Designing a minibinder against a DUF309 domain

An arginine on a loop marks this site on the target, a DUF309 domain-containing protein from the Bacteroidota/Chlorobiota group. The binder has 64 residues. All structures and binding effects here are computed, not measured.

Target: MNRIPKKSTIAVDRTRLHEFSLTPLQQEKFEKGRSLFNEGKFWEAHEAWEDVWKEREEEGRIFFQGIIQAAAAFHLVFVHPRLSGARRNILKSLAILDLFPPSYLKINVDELRSSLKEALAAINASDASPQSRISNSLLPRL

Starting binder: SENFRLSPEQDALLVRLGKVKYKIADDDIEKQNEAAAYILMKSSHIKTVAAFIAKVKAELAKLQ

Backbone model:
């Protein structure tokens, strides 16, 4: 599982999460990941952001793990449904994103958290009512 | 895709591939589920259940 994020968030020092500058190439990969995510190409967004994450050492780099796990969650809701995996990835993503301010690296973190919580609620409703369906209206935008 | 839904038997094949490929213990259910999710994500280009399961079976055959 070389491509699965491995870092724990438990010991994160929140005072060290100030934004940092990306190199021009890293910025390009980050923006490509945003575009891919908004197109529903969640694995490709995951790969682009993982490439940036690997090159950083700042405490705030865990942010990429948070949006990577969000991409995993939405893939498992909408592309290759496996809702137990989606739930787990939502919870891991929210645990990371809860450490960050409402906006970080020009991502609307509050809106992403809201989208993840709506998806989680829809998954939970699906468990309680076998006939309920998760609507494509829940697809996120960054 | 709209019709990408694994049957229980097909999901068990996916879980088995994850266990064999990543050497995951039979009692480590959390890691088994992580591996299954990863394999599905990595296969994002595969649009049908039939094609995905063919890939899972082919990978299992290589690992045995």
């Amino acid at each position: 599982m070389n491509r699965i994020p491995k870092k724990s968030t438990i010991a994160v020092d929140r005072t060290r999460l100030h934004e940092f500058s990306l190199t021009p190439l890293q910025q390009e990969k980050f923006e490509k990941g945003r575009s891919l995510f908004n197109e529903g190409k969640f694995w490709e967004a995951h790969e682009a952001w993982e490439d940036v994450w690997k090159e950083r050492e700042e405490e705030g780099r865990i942010f990429f793990q948070g949006i990577i796990q969000a991409a995993a969650a939405f893939h498992l809701v909408f592309v290759h449904p496996r809702l137990s995996g989606a739930r787990r990835n939502i919870l891991k993503s929210l645990a990371i994103l809860d450490l960050f301010p409402p906006s970080y690296l020009k991502i609307n973190v509050d809106e992403l958290r809201s989208s993840l919580k709506e998806a989680l609620a829809a998954i939970n409703a699906s468990d309680a009512s076998p006939q309920s369906r998760i609507s494509n209206s829940l697809l996120p935008r960054l | 895709s709209e019709n990408f839904r694994l049957s229980p038997e097909q999901d068990a094949l996916l879980v088995r591939l994850g266990k064999v490929k990543y050497k995951i213990a039979d009692d480590d259910i959390e890691k088994q589920n992580e591996a299954a999710a990863y394999i599905l994500m990595k296969s994002s280009h595969i649009k049908t259940v039939a094609a995905f399961i063919a890939k899972v079976k082919a990978e299992l055959a290589k690992l045995q």

That arginine is the target's R82. Its neighbours include H80 and P81 on the loop, and W43, L76, R88 and K92 on helices. Changed positions always belong to the binder, and each round builds on the running best, initially the starting binder.

Round 1. Does A to E at position 51 help or harm predicted binding? This third-helix alanine has no lasting target contact.

Result: It harms it. The glutamate finds no partner either, but the binder shifts and its D11 loses a salt bridge to target R82. The contacts do not explain the shift.

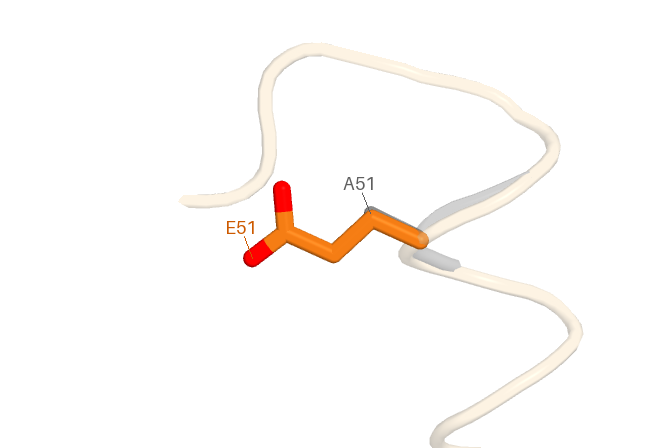
A to E at position 51, with no target residue nearby; close-ups show old side chains gray, new ones orange and target residues blue. Each close-up shows one of several predicted models, with close polar atoms joined by dashes; the discussion ignores those that don't recur across predictions.

Round 2. How does K to L at position 42 affect predicted affinity? This second-helix lysine rests against target W43.

Result: Affinity falls sharply, and no reliable binding arrangement emerges. Lysine's long, flexible chain may lie along the tryptophan ring in a way branched leucine cannot.

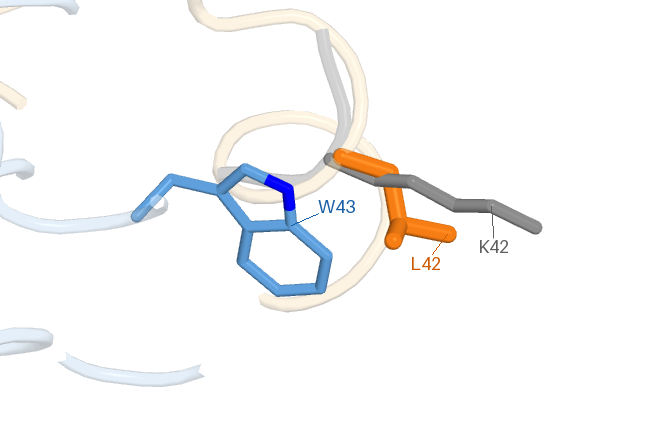
K to L at position 42, with target W43.

Round 3. Do L to Q at position 14 and Y to F at position 22, both in the first helix, compromise predicted binding? The leucine grazes target R82, and the tyrosine lies against target M1.

Result: Yes, severely, leaving no credible complex. Losing a hydrophobic side chain or a hydroxyl could be responsible; the two cannot be separated.

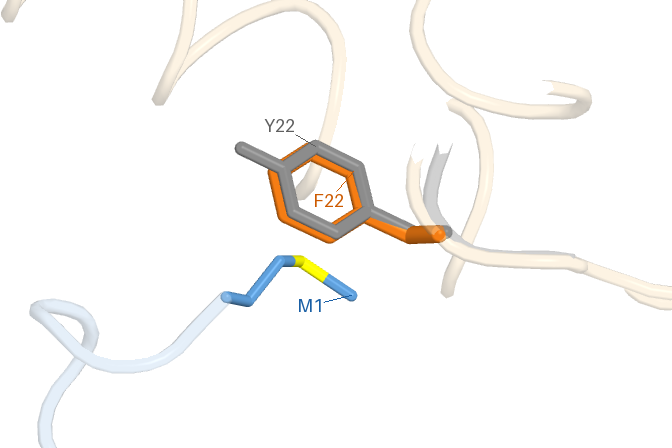
Y to F at position 22, with target M1.

Round 4. Is S to T at position 43 estimated to strengthen, weaken or preserve binding? This second-helix serine just brushes target H80.

Result: It weakens it, by this estimate. Threonine hydrogen-bonds to target R82, but the binder shifts and its A37 leaves target L76. The extra methyl group may be hard to accommodate.

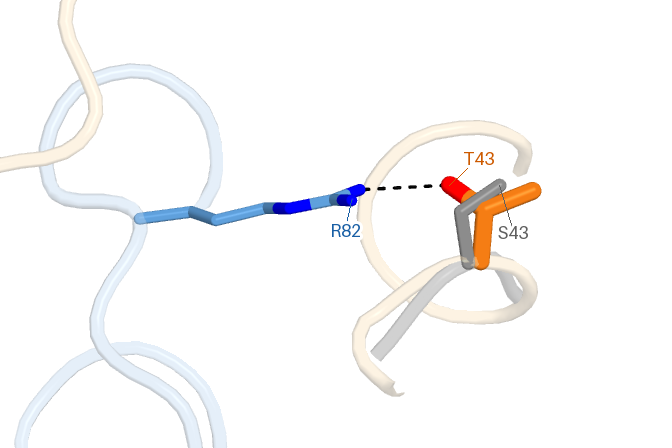
S to T at position 43, with target R82.

Round 5. Does A to E at position 36 help or harm? This second-helix alanine sits against target R82.

Result: It greatly harms predicted binding, and the binder finds no dependable placement. Glutamate complements arginine's charge, but probably needs more room than this spot offers.

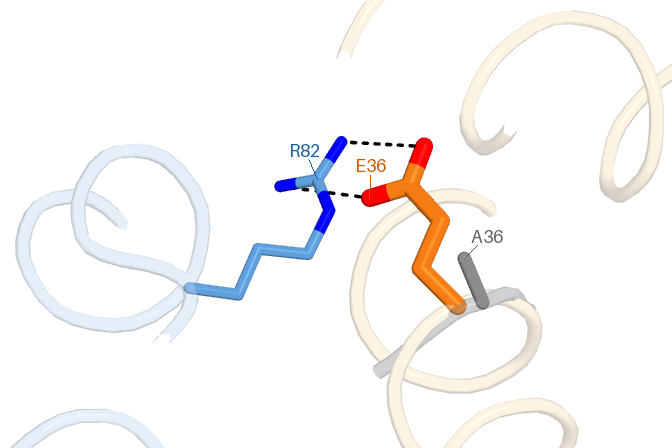
A to E at position 36, with target R82.

Round 6. What does M to L at position 41 do to affinity? This second-helix methionine nestles among target W43, H46, A72 and H75.

Result: There is no discernible predicted effect. Leucine touches the same residues, suggesting either hydrophobic side chain fits. The running best is still the starting binder.

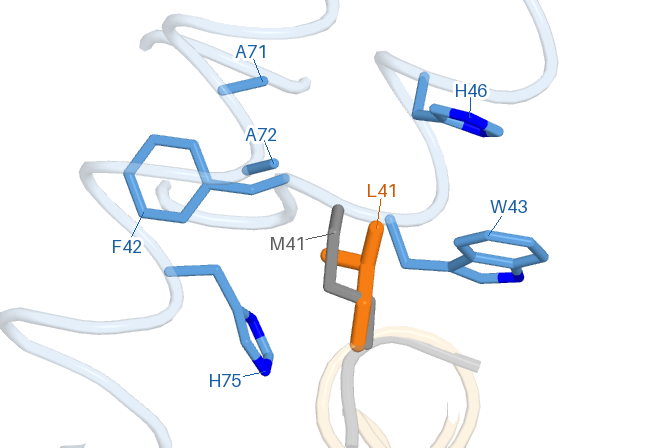
M to L at position 41, with target W43, H46, A72 and H75.

Round 7. Do V to E at position 15 and E to Q at position 30 compromise binding? The first-helix valine skims target R82; the second-helix glutamate forms salt bridges with target R88 and K92.

Result: Yes, heavily in the prediction, which yields no convincing complex. Neutralizing the glutamate may cost attraction, but charging position 15 could equally be the cause.

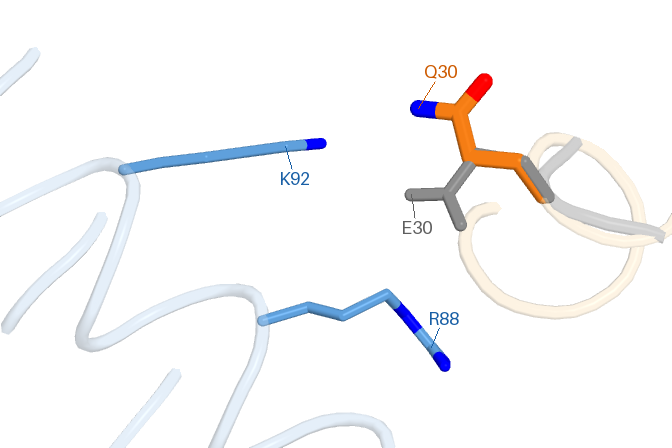
E to Q at position 30, with target R88 and K92.

Round 8. Would S to A at position 43 strengthen, weaken or preserve binding? The serine makes only light contact with target H80.

Result: It strengthens it, by this estimate, and joins the running best. Alanine keeps that light touch, while binder A37 and Y38 lose contact with target L76 and R3, respectively. Contacts do not explain the gain. Compared with serine and threonine, alanine may offer a compact fit and a steadier helix.

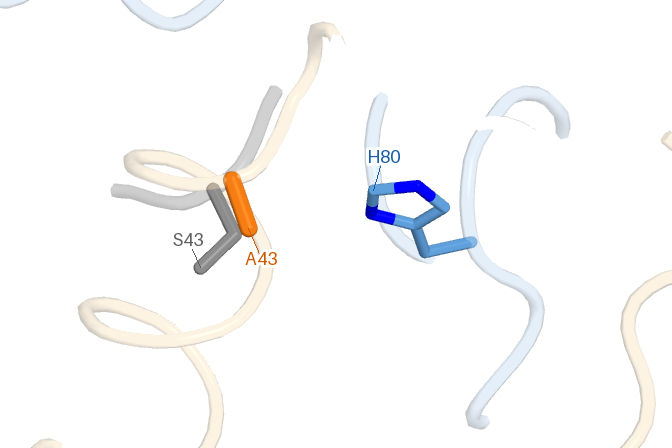
S to A at position 43, with target H80.

Round 9. Do I to P at position 29 and E to D at position 34, both in the second helix, help or harm? The isoleucine grazes target R88, and the glutamate pairs with target K92.

Result: They help predicted binding, and both are carried forward. Proline makes no persistent contact. Aspartate forms salt bridges with target R88 and K92, while binder E30 lets go of K92 and binder A37 regains target L76. The shorter acid may be better placed, or proline may settle the start of the helix; neither is tested alone.

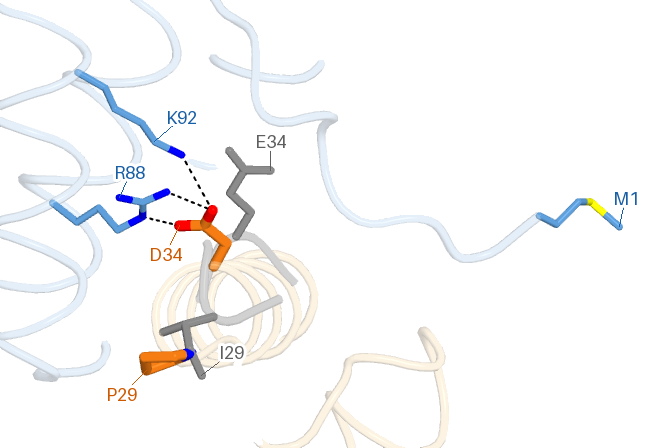
I to P at position 29 and E to D at position 34, with target M1, R88 and K92.

Round 10. How do F to Q at position 4 and R to K at position 5, in the opening loop, affect affinity? The phenylalanine rests on target H80 and P81; the arginine is near the similarly charged target R133.

Result: Predicted affinity decreases. Glutamine only brushes target P81, and lysine skims target P81, L83 and S126. Lost ring packing is a plausible cause, though the lysine may contribute.

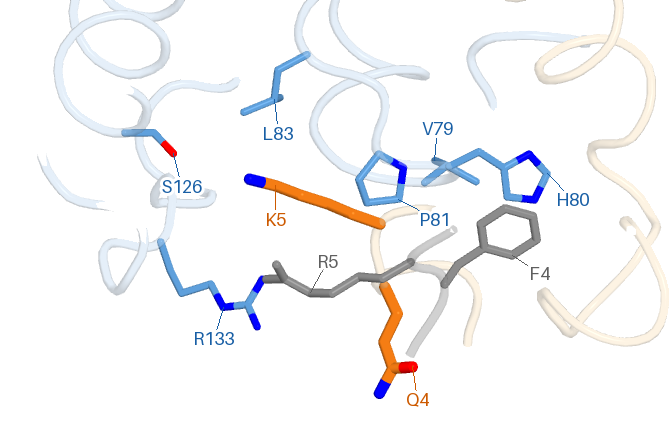
F to Q at position 4 and R to K at position 5, with target H80, P81 and R133.

Round 11. Does Y to D at position 22 compromise binding? In the running best, this tyrosine lies against target N2.

Result: Yes, predicted binding suffers badly, with no trustworthy arrangement. A small, charged side chain probably cannot replace the ring's packing, whether against the target or within the binder.

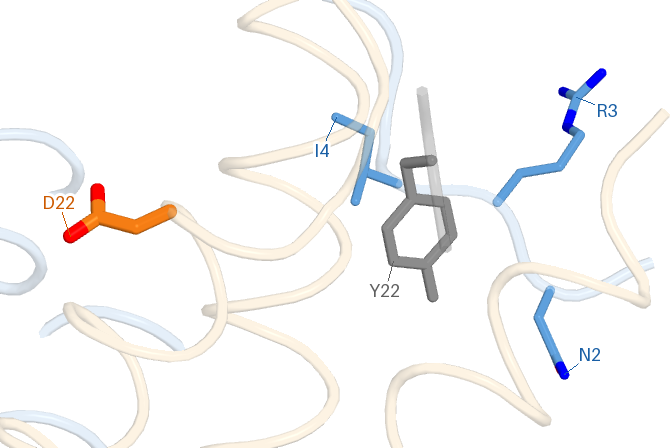
Y to D at position 22, with target N2, R3 and I4.

Round 12. Do A to F at position 37 and L to H at position 40, in the second helix, strengthen, weaken or preserve binding? Both residues touch target L76. The leucine also meets target H80 and R82, with a backbone hydrogen bond to H80.

Result: They weaken it greatly, by this estimate, and no reliable complex forms. Phenylalanine may crowd the interface, or polar histidine may suit leucine's place poorly.

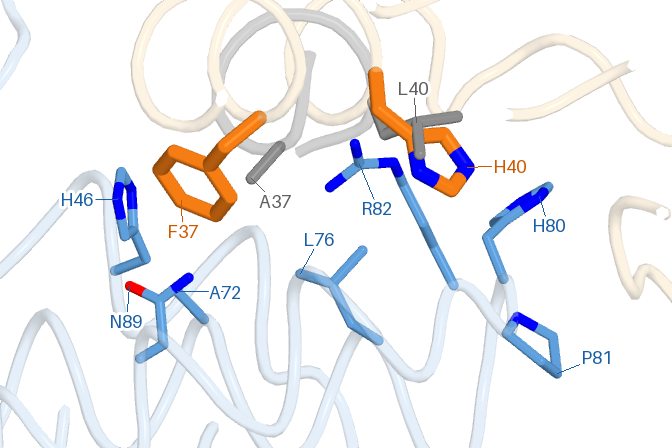
A to F at position 37 and L to H at position 40, with target L76, H80 and R82.

Round 13. Does F to W at position 4 help or harm? The phenylalanine covers target H80 and P81.

Result: It harms predicted binding, despite added contacts elsewhere. Tryptophan keeps H80 but loses P81. With round 10, this suggests phenylalanine is well sized to cover both.

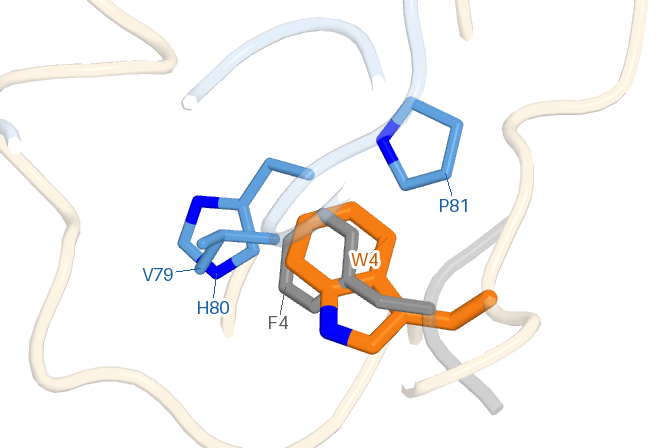
F to W at position 4, with target V79, H80 and P81.

Round 14. How does A to D at position 37 affect affinity? The alanine sits against target L76.

Result: Predicted affinity increases, and the change enters the running best. Aspartate keeps L76 and forms salt bridges with target R82 and R88. Binder N33 gains backbone hydrogen bonds to both arginines, though binder E30 loses R88. A short acid apparently supplies the complementary charge without crowding.

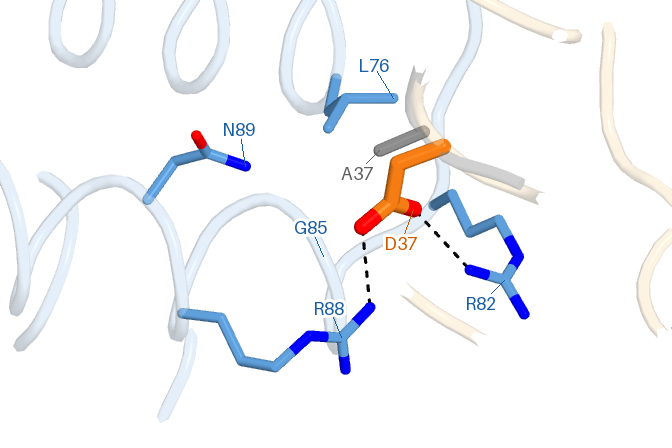
A to D at position 37, with target L76, R82 and R88.

Round 15. Does N to Q at position 33 compromise binding? This second-helix asparagine hydrogen-bonds to target R82 and R88 and lies against the latter.

Result: Yes, the prediction is weaker. Glutamine retains hydrogen bonding only to R82, and binder I46 loses its backbone bond to target H80. The extra length probably disturbs the spacing.

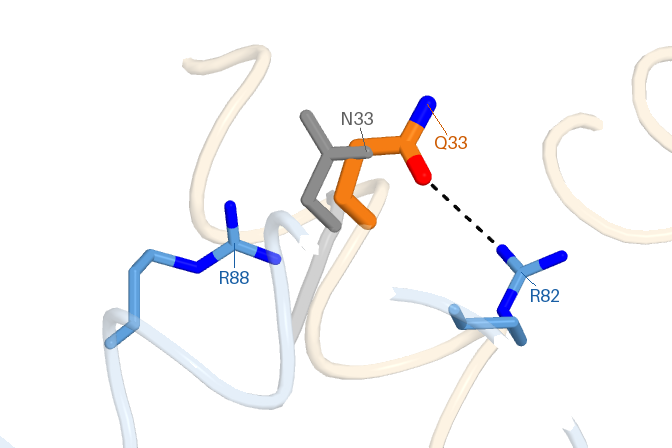
N to Q at position 33, with target R82 and R88.

Round 16. Would S to Y at position 44 strengthen, weaken or preserve binding? This serine, just past the second helix, touches target W43.

Result: It preserves it, by this estimate, and serine stays. Tyrosine reaches target W43 and E44, suggesting spare room but little to gain from filling it.

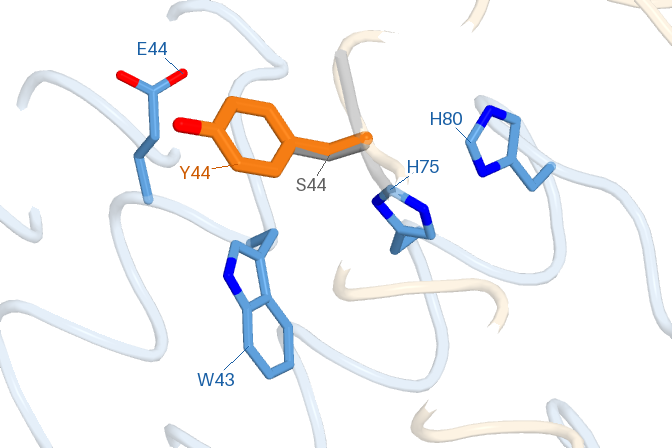
S to Y at position 44, with target W43, E44, H75 and H80.

The best design overall comes from round 14, with P29, D34, D37 and A43. It is predicted to bind far better than the starting binder, through a confidently modelled interface.

Final binder: SENFRLSPEQDALLVRLGKVKYKIADDDPEKQNDAADYILMKASHIKTVAAFIAKVKAELAKLQ

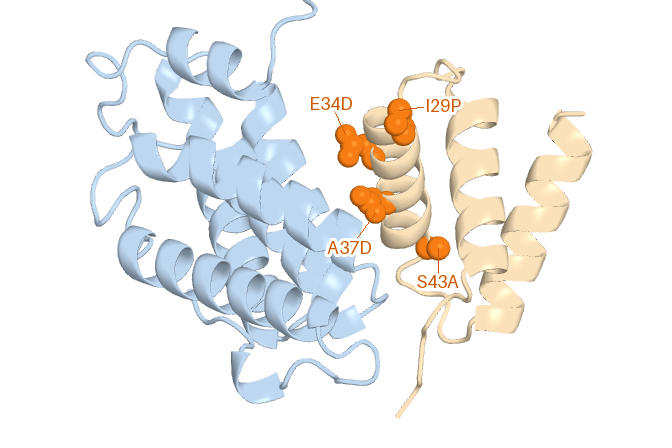
The final complex, with the target pale blue, the binder pale orange and side chains that differ from the start as orange spheres.

For this target, the predictions favor short acids facing R82, R88 and K92: binder D37, and D34 as tested alongside P29. Binder D11 also pairs with target R82, and N33 holds both arginines. They also favor close packing, with binder F4 on target H80 and P81, L40 on target H80 and R82, and K42 on target W43. Position 41 accepts methionine or leucine, and 44 accepts serine or tyrosine.

The predictions argue for keeping tyrosine at binder position 22 and alanine at 36 and 43, and against larger side chains at 4, 33, 36 and 43. Acid needs careful placement: aspartate at 37 improves predicted binding, while glutamate one position earlier, beside the same arginine, greatly weakens it.